A valine on one strand of the target, an S24 family peptidase from Rhodocytophaga, stood out in this site, offering the binder both a greasy side chain to lean on and a backbone to hydrogen-bond with. All structures and effects of sequence changes described here were inferred by computation, not measured.

Target sequence: MKANLIYSDEQVIFITNDTAMMPQLMPGSMLAGQYIETYSWTSQCNGVYAIILDSGLVLIRRIKENELLNKGLLKLHSDNPSHEPQTIMADDIHSMYSIDEILKQAVI

Starting binder, 68 residues: MRELLIRLAEEAVRQHKARGGPPFIQVPPSAGGLFIADVRYDPETGNYAIVIRRKRPEDEELVRRARQ

Computed backbone of the complex, before any changes:
């Protein structure tokens, strides 16, 4: 991977406190996020992401299919089977981060 | 570095719970020059996004005010 992000002096730490990504990510887990430039949003798939919406929502979800280019939509999947997928519009996305590392796993 | 990021993130949450919002200015003695630049909290999910970066000279005024 070409890491132009090595010039960034910011680290964004996400703390997941809902149950949507259980059992892989328990509430209270701390995650390191890597900023994704807007032009790269359409190629994101097969990973866990933090999505910040213009509304202020902070969502930590899995992307399986990415329809941002084709439909302007992004389907966010939860690893917890009791949570249904959530579809958001491209226009509502403020920023997107890939989750690169679990810094701290929560114990319940 | 990992432990320092964890400690700063934990401190950001503690200050958010105590003060109820941004801005968070945190300079613990063992921060290694790191600075909590922003804390975003989503009350619907309970999730946080905490921006940590290297402290800059222009940040000194913000740090001084926070020490009060």
């Amino acid at each position: 991977m070409k890491a132009n992000l090595i010039y960034s002096d910011e680290q964004v730490i996400f703390i997941t406190n809902d149950t949507a990504m259980m059992p892989q990510l328990m509430p209270g887990s701390m995650l390191a996020g890597q900023y994704i430039e807007t032009y790269s949003w359409t190629s994101q798939c097969n990973g866990v992401y933090a999505i910040i919406l213009d509304s202020g929502l902070v969502l930590i979800r899995r992307i399986k299919e990415n329809e941002l280019l084709n439909k302007g939509l992004l389907k966010l999947h939860s690893d917890n089977p009791s949570h249904e997928p959530q579809t958001i519009m491209a226009d509502d996305i403020h920023s997107m981060y890939s989750i690169d590392e679990i810094l701290k796993q929560a114990v319940i | 570095m990992r432990e320092l990021l964890i400690r700063l993130a934990e401190e950001a949450v503690r200050q958010h719970k105590a003060r109820g919002g941004p801005p968070f200015i945190q300079v613990p003695p063992s921060a290694g020059g790191l600075f909590i630049a922003d804390v975003r909290y989503d009350p619907e999910t309970g999730n946080y996004a905490i921006v940590i970066r290297r402290k800059r000279p222009e940040d000194e005024e913000l740090v001084r005010r926070a020490r009060q």

That valine was Val58, cradled by the binder's Asp42, Thr45 and Asn47. Binder residues 48 to 52 paired as a strand with target residues 11 to 15, while the binder's first helix lay across the target's Ile13, Met30 and Leu103, with salt bridges to Glu101 and Lys104. Each variant was compared with the template, the best design up to that point.

With glutamate in place of Pro29, leucine in place of Arg40 and arginine in place of Ala49, binding was predicted to stay level. Ala49 had touched only the target's Phe14; arginine also reached Val12 and Ile52 and hydrogen-bonded to Tyr97. Leu40 settled against the target's Ile52 and Val58, and position 29 stayed clear. The binder's Arg56 lost its salt bridge to Asp9, perhaps offsetting these additions. The starting design remained the template.

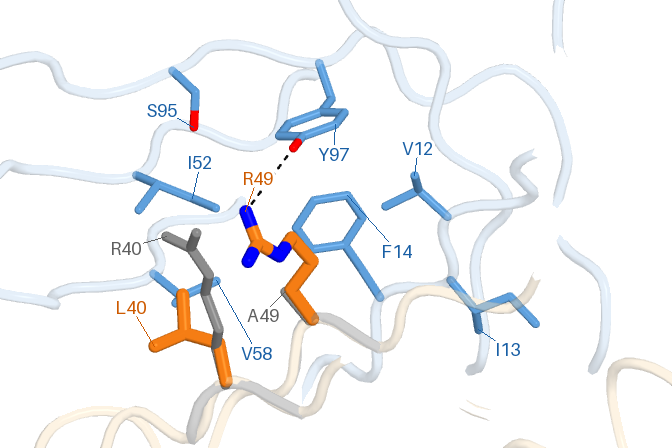
Arginine for Ala49 and leucine for Arg40 near the target's Phe14, Ile52, Val58 and Tyr97, with old side chains gray, new ones orange and target residues blue. In every panel, a dashed line is a polar contact in that particular model; a bond that most other predictions lack is treated as absent in the text.

The variant with glycine in place of Ala9 and phenylalanine in place of Ile52 decreased in predicted affinity. Ala9 had rested on the target's Ile13 and Met30, whereas glycine only grazed Met30. Phe52 kept the backbone bond to Gln11 and added packing on Gln11 and Ile13. Glycine's tendency to loosen helices or the ring's bulk could have been responsible.

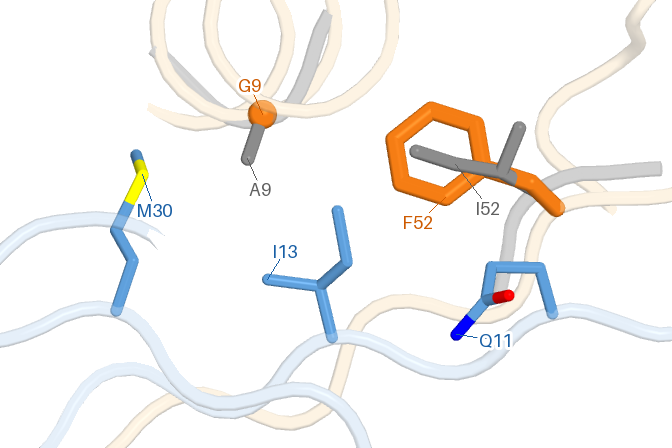
Phenylalanine for Ile52 and glycine for Ala9, with the target's Gln11, Ile13 and Met30.

For glutamate in place of Arg7, glutamine in place of Pro28 and arginine in place of Ala49, the computed result was a gain in binding. Positions 7 and 28 made no lasting target contact. Arg49 again spread from the target's Phe14 to Val12, Ile52 and Tyr97, and the binder's Arg40 now lay against Ile52 and Val58, though Thr45 let go of Asp18. Fuller coverage of this hydrophobic patch may have helped, but no swap was isolated. This became the template.

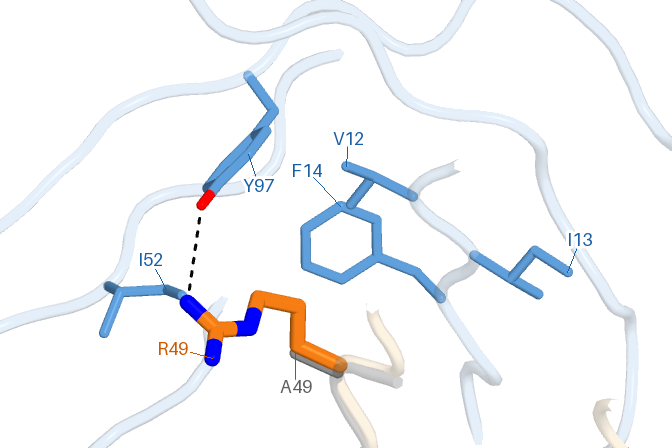
Arginine for Ala49 among the target's Val12, Phe14, Ile52 and Tyr97.

Given glutamate in place of Pro29 and tyrosine in place of Ala37, predicted binding rose. Neither position touched the target steadily, before or after. The binder's Glu10 regained contact with Met30, while Leu5 and Ala9 slipped off the target's Ile13. These shifts did not explain the gain. Both swaps were carried into the new template.

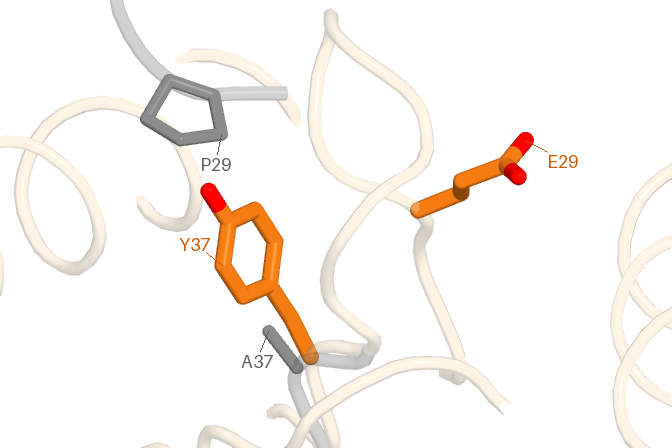
Glutamate for Pro29 and tyrosine for Ala37, with the old binder laid onto the new pose and no target residue near enough to draw.

With leucine in place of Arg40 and tyrosine in place of Lys55, the modelled affinity decreased. Leucine covered the target's Ile52 and Val58 just as arginine had, and loop position 55 stayed away from the target. The contacts offered no clear cause, and the template stood.

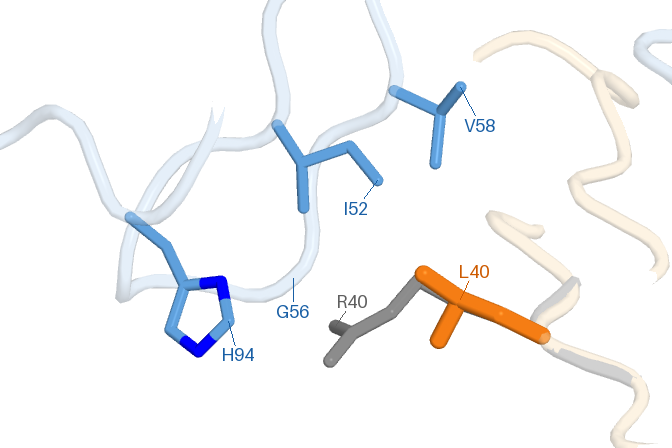
Leucine for Arg40 beside the target's Ile52, Gly56, Val58 and His94.

Alanine in place of Arg49 and threonine in place of Ile52 gave predicted parity with the template, which was retained. Position 49 shrank back to touching only the target's Phe14. Thr52, branched like isoleucine, kept the backbone bond to Gln11 and packed against it, and the binder's helix regained Ile13. Arginine's wider reach was apparently dispensable in this setting.

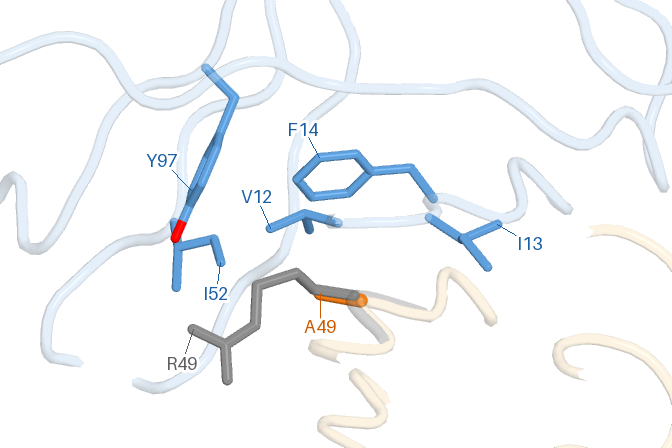
Alanine for Arg49, with the target's Val12, Phe14, Ile52 and Tyr97.

Given threonine in place of Arg2, arginine in place of Thr45 and methionine in place of Ile50, predicted binding dropped sharply. Thr2 still touched the target's Leu103 but lost the salt bridge to Glu101 and the hydrogen bonds to the backbone of Ile102 and Leu103. Arg45 traded the bond to Val58 for contacts with Asp18 and Leu59, bringing its positive charge near the target's Arg61. Met50 kept the strand pairing and touched Ile15. Lost polar anchors and charge repulsion were both plausible causes.

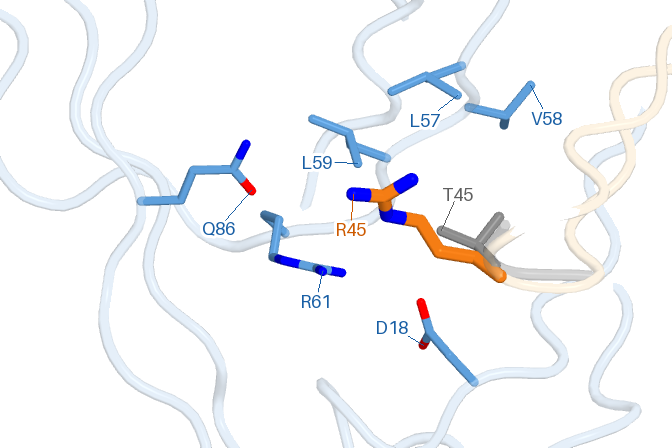
Arginine for Thr45 near the target's Asp18, Val58, Leu59 and Arg61.

The variant with glutamate in place of Arg40 and serine in place of Val51 fell steeply in predicted affinity. Glu40 abandoned the target's Ile52 and Val58, a greasy surface poorly suited to a carboxylate. Ser51 hydrogen-bonded to the target's Glu10, where valine had packed, and the binder's Arg49 lost Val12. The new bond probably could not repay the lost packing.

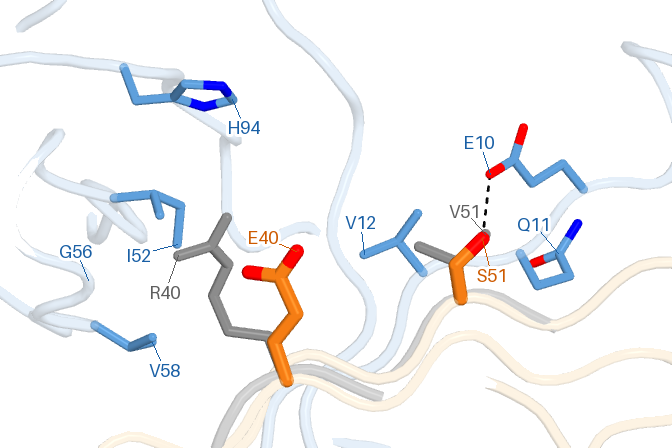
Serine for Val51 and glutamate for Arg40, with the target's Glu10, Val12, Ile52 and Val58.

For aspartate in place of Asn47 and glutamate in place of Arg53, the computed result was a large loss of binding. Asn47 had hydrogen-bonded to the backbone of the target's Asn17 and Val58, and Arg53 had rested on its Glu10. The variant could not be placed reliably, so its contacts were unknown. Aspartate lacks asparagine's hydrogen-bond donor, and Glu53 might have been repelled by the target's acidic loop.

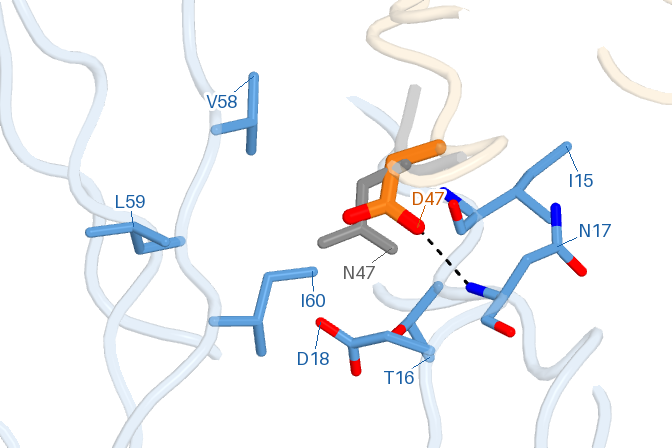
Aspartate for Asn47, with the target's Thr16, Asn17, Asp18 and Val58.

With serine in place of Arg2, asparagine in place of Arg40 and phenylalanine in place of Ile52, binding was predicted to drop heavily. Ser2 hydrogen-bonded to the target's Glu101 but gave up the salt bridge and the hold on Ile102 and Leu103. Asn40 left the target's Ile52 and Val58 uncovered, and Phe52 merely preserved the bond to Gln11. The shortened side chains likely lacked the necessary reach.

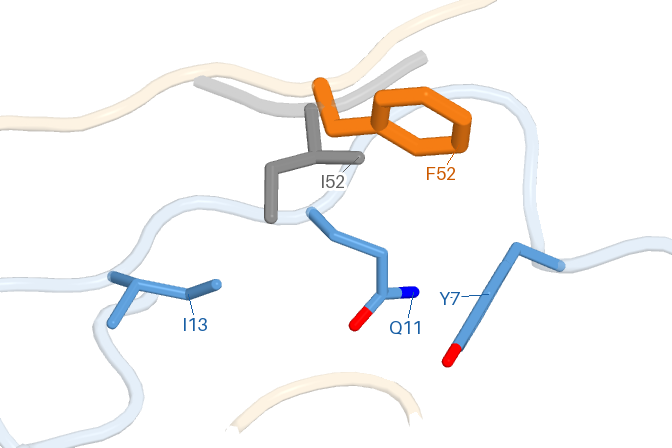
Phenylalanine for Ile52 near the target's Tyr7, Gln11 and Ile13.

Predicted affinity was maintained with glutamine in place of Ile6, aspartate in place of Glu10 and leucine in place of Arg40. Gln6 kept isoleucine's packing on the target's Met30, Leu103 and Lys104 and added a hydrogen bond to the Leu103 backbone. The shorter Asp10 still touched Met30 but lost the Lys104 salt bridge. Leu40 again matched arginine's packing, suggesting that position needed coverage more than charge. The template was unchanged.

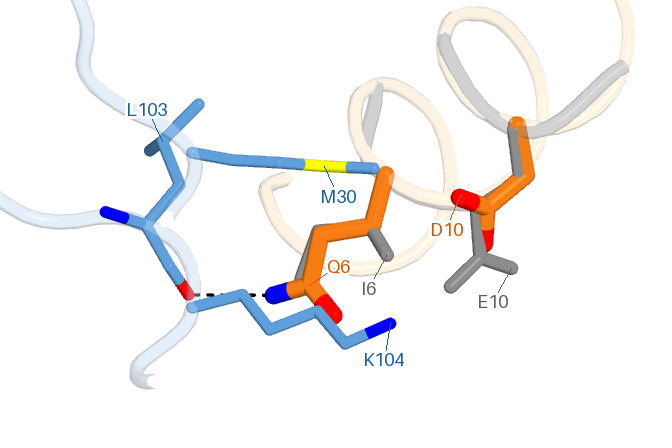
Glutamine for Ile6 and aspartate for Glu10 against the target's Met30, Leu103 and Lys104.

For isoleucine in place of Tyr48, methionine in place of Ile50 and lysine in place of Val51, the modelled result was a large loss of binding. The backbone bonds to the target's Ile15 and Ile13 survived, as did position 48's packing on Ile15. Lys51, however, only brushed the target's Glu10 and nearby residues, where valine had sat firmly. Replacing strand-favoring side chains at 50 and 51 may also have unsettled the binder's sheet.

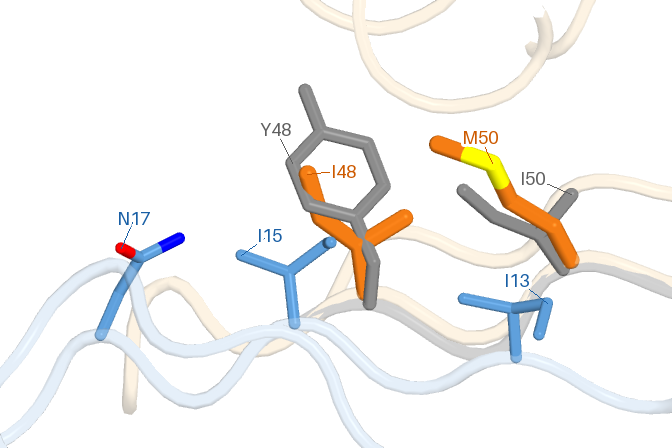
Isoleucine for Tyr48 and methionine for Ile50, with the target's Ile13, Ile15 and Asn17.

Given arginine in place of Ile6, serine in place of Asp42 and alanine in place of Arg49, computed binding stayed level, and the template was kept. Like glutamine, Arg6 preserved the packing and bonded to the target's Leu103 backbone. Ser42 reproduced aspartate's contacts with Leu57 and Val58, including the hydrogen bond, so a small polar group seemed sufficient. Ala49 again touched only Phe14.

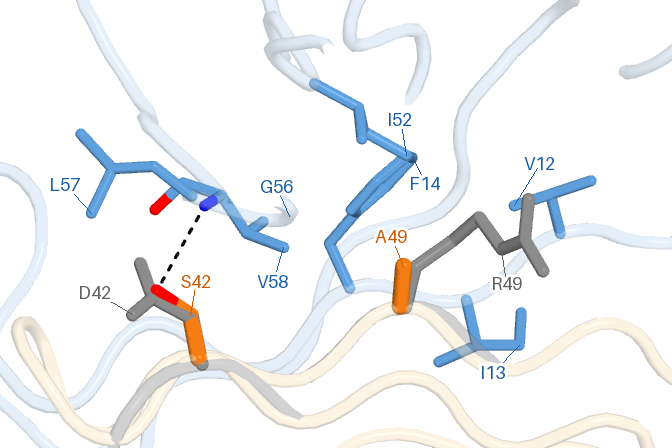
Alanine for Arg49 and serine for Asp42, with the target's Phe14, Ile52, Leu57 and Val58.

The variant with lysine in place of both Arg2 and Arg49 maintained its predicted affinity without displacing the template. Lys2 lost the bonds to the target's backbone but kept the Glu101 salt bridge and Leu103 packing, which suggested that length and positive charge mattered more. Lys49 covered the same patch as arginine and hydrogen-bonded to Tyr97.

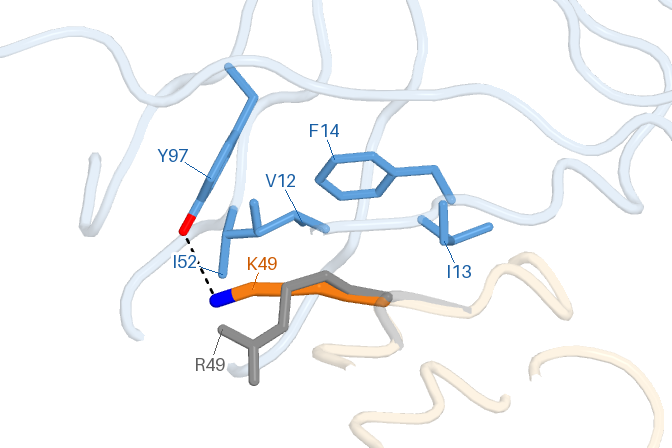
Lysine for Arg49 among the target's Val12, Phe14, Ile52 and Tyr97.

Glutamate in place of Asp42 and glutamine in place of Tyr48 brought a large predicted loss of binding. Glu42 still touched the target's Leu57 and Val58 but missed the backbone hydrogen bond, and the binder's Arg40 came off Ile52 and Val58. The extra methylene may have crowded this corner. Gln48 kept tyrosine's contacts with Ile15, though losing the ring could also have mattered.

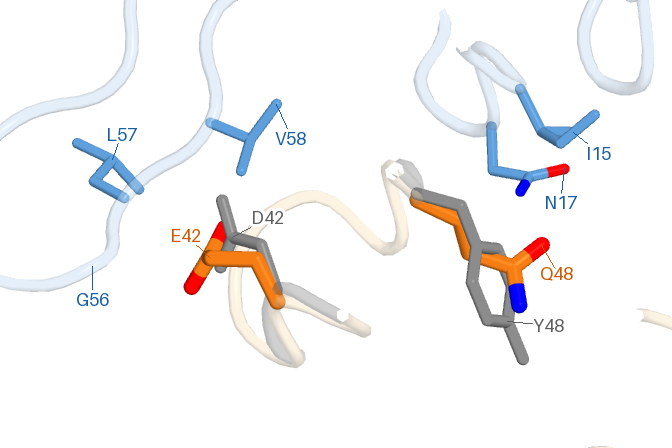
Glutamine for Tyr48 and glutamate for Asp42, with the target's Ile15, Leu57 and Val58.

With phenylalanine in place of Ile6, glutamine in place of Arg40 and lysine in place of Ile52, predicted binding dropped steeply. Phe6 kept the target's Met30 and Lys104 but lost Leu103, and the binder's Arg2 lost its bond to Ile102. Gln40 only skimmed the target's Ile52 and Val58, while Lys52 stayed paired with Gln11. Poorer packing at both the helix and the Val58 patch was a likely contributor.

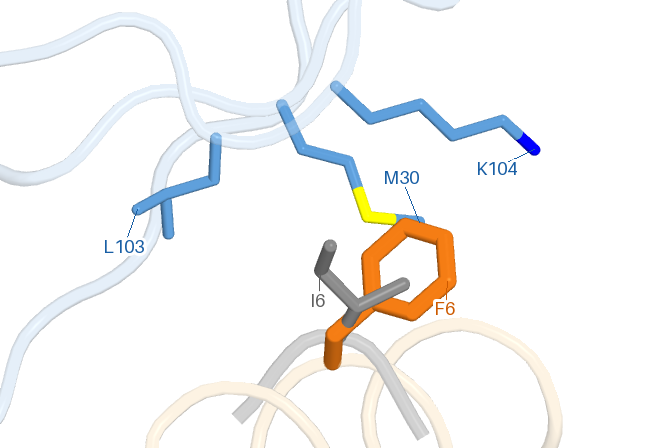
Phenylalanine for Ile6 beside the target's Met30, Leu103 and Lys104.

The best design overall was the fourth variant, which carried Glu7, Gln28, Glu29, Tyr37 and Arg49. It had a confidently modelled interface and was predicted to bind better than the start.

Final binder: MRELLIELAEEAVRQHKARGGPPFIQVQESAGGLFIYDVRYDPETGNYRIVIRRKRPEDEELVRRARQ

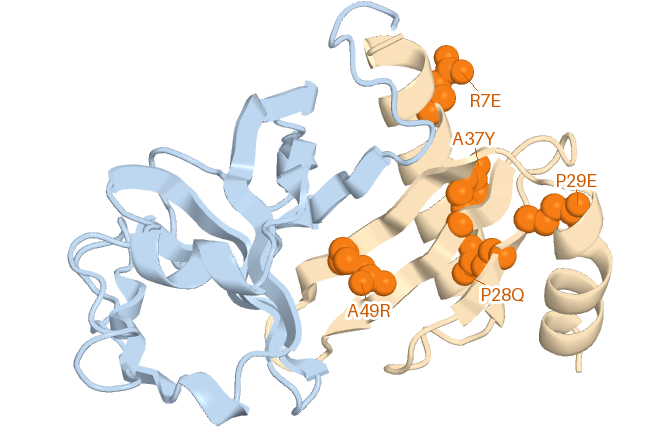
The final complex, target pale blue and binder pale orange, with side chains that differ from the start as orange spheres.

Because swaps always came in groups, the preferences at single positions remained inferences. The predictions favored a binder strand paired with the target's Gln11, Ile13 and Ile15, carrying Tyr48, Ile50, Val51 and isoleucine or threonine at 52. Around the target's Val58, they favored arginine or leucine at 40, aspartate or serine at 42, and the hydrogen-bonding Thr45 and Asn47. Position 49 accepted alanine, lysine or arginine over the target's Phe14. On the helix, they favored a long positive side chain at 2 to meet the target's Glu101, isoleucine, glutamine or arginine at 6 against Leu103, and alanine at 9.

Features to avoid, each seen only in variants predicted to bind worse, included short side chains at 2, glycine at 9, phenylalanine at 6 or 52, and polar residues at 40 that left the target's Ile52 and Val58 poorly covered. The same held for glutamate at 42, arginine at 45 near the target's Arg61, and acids at 47 and 53.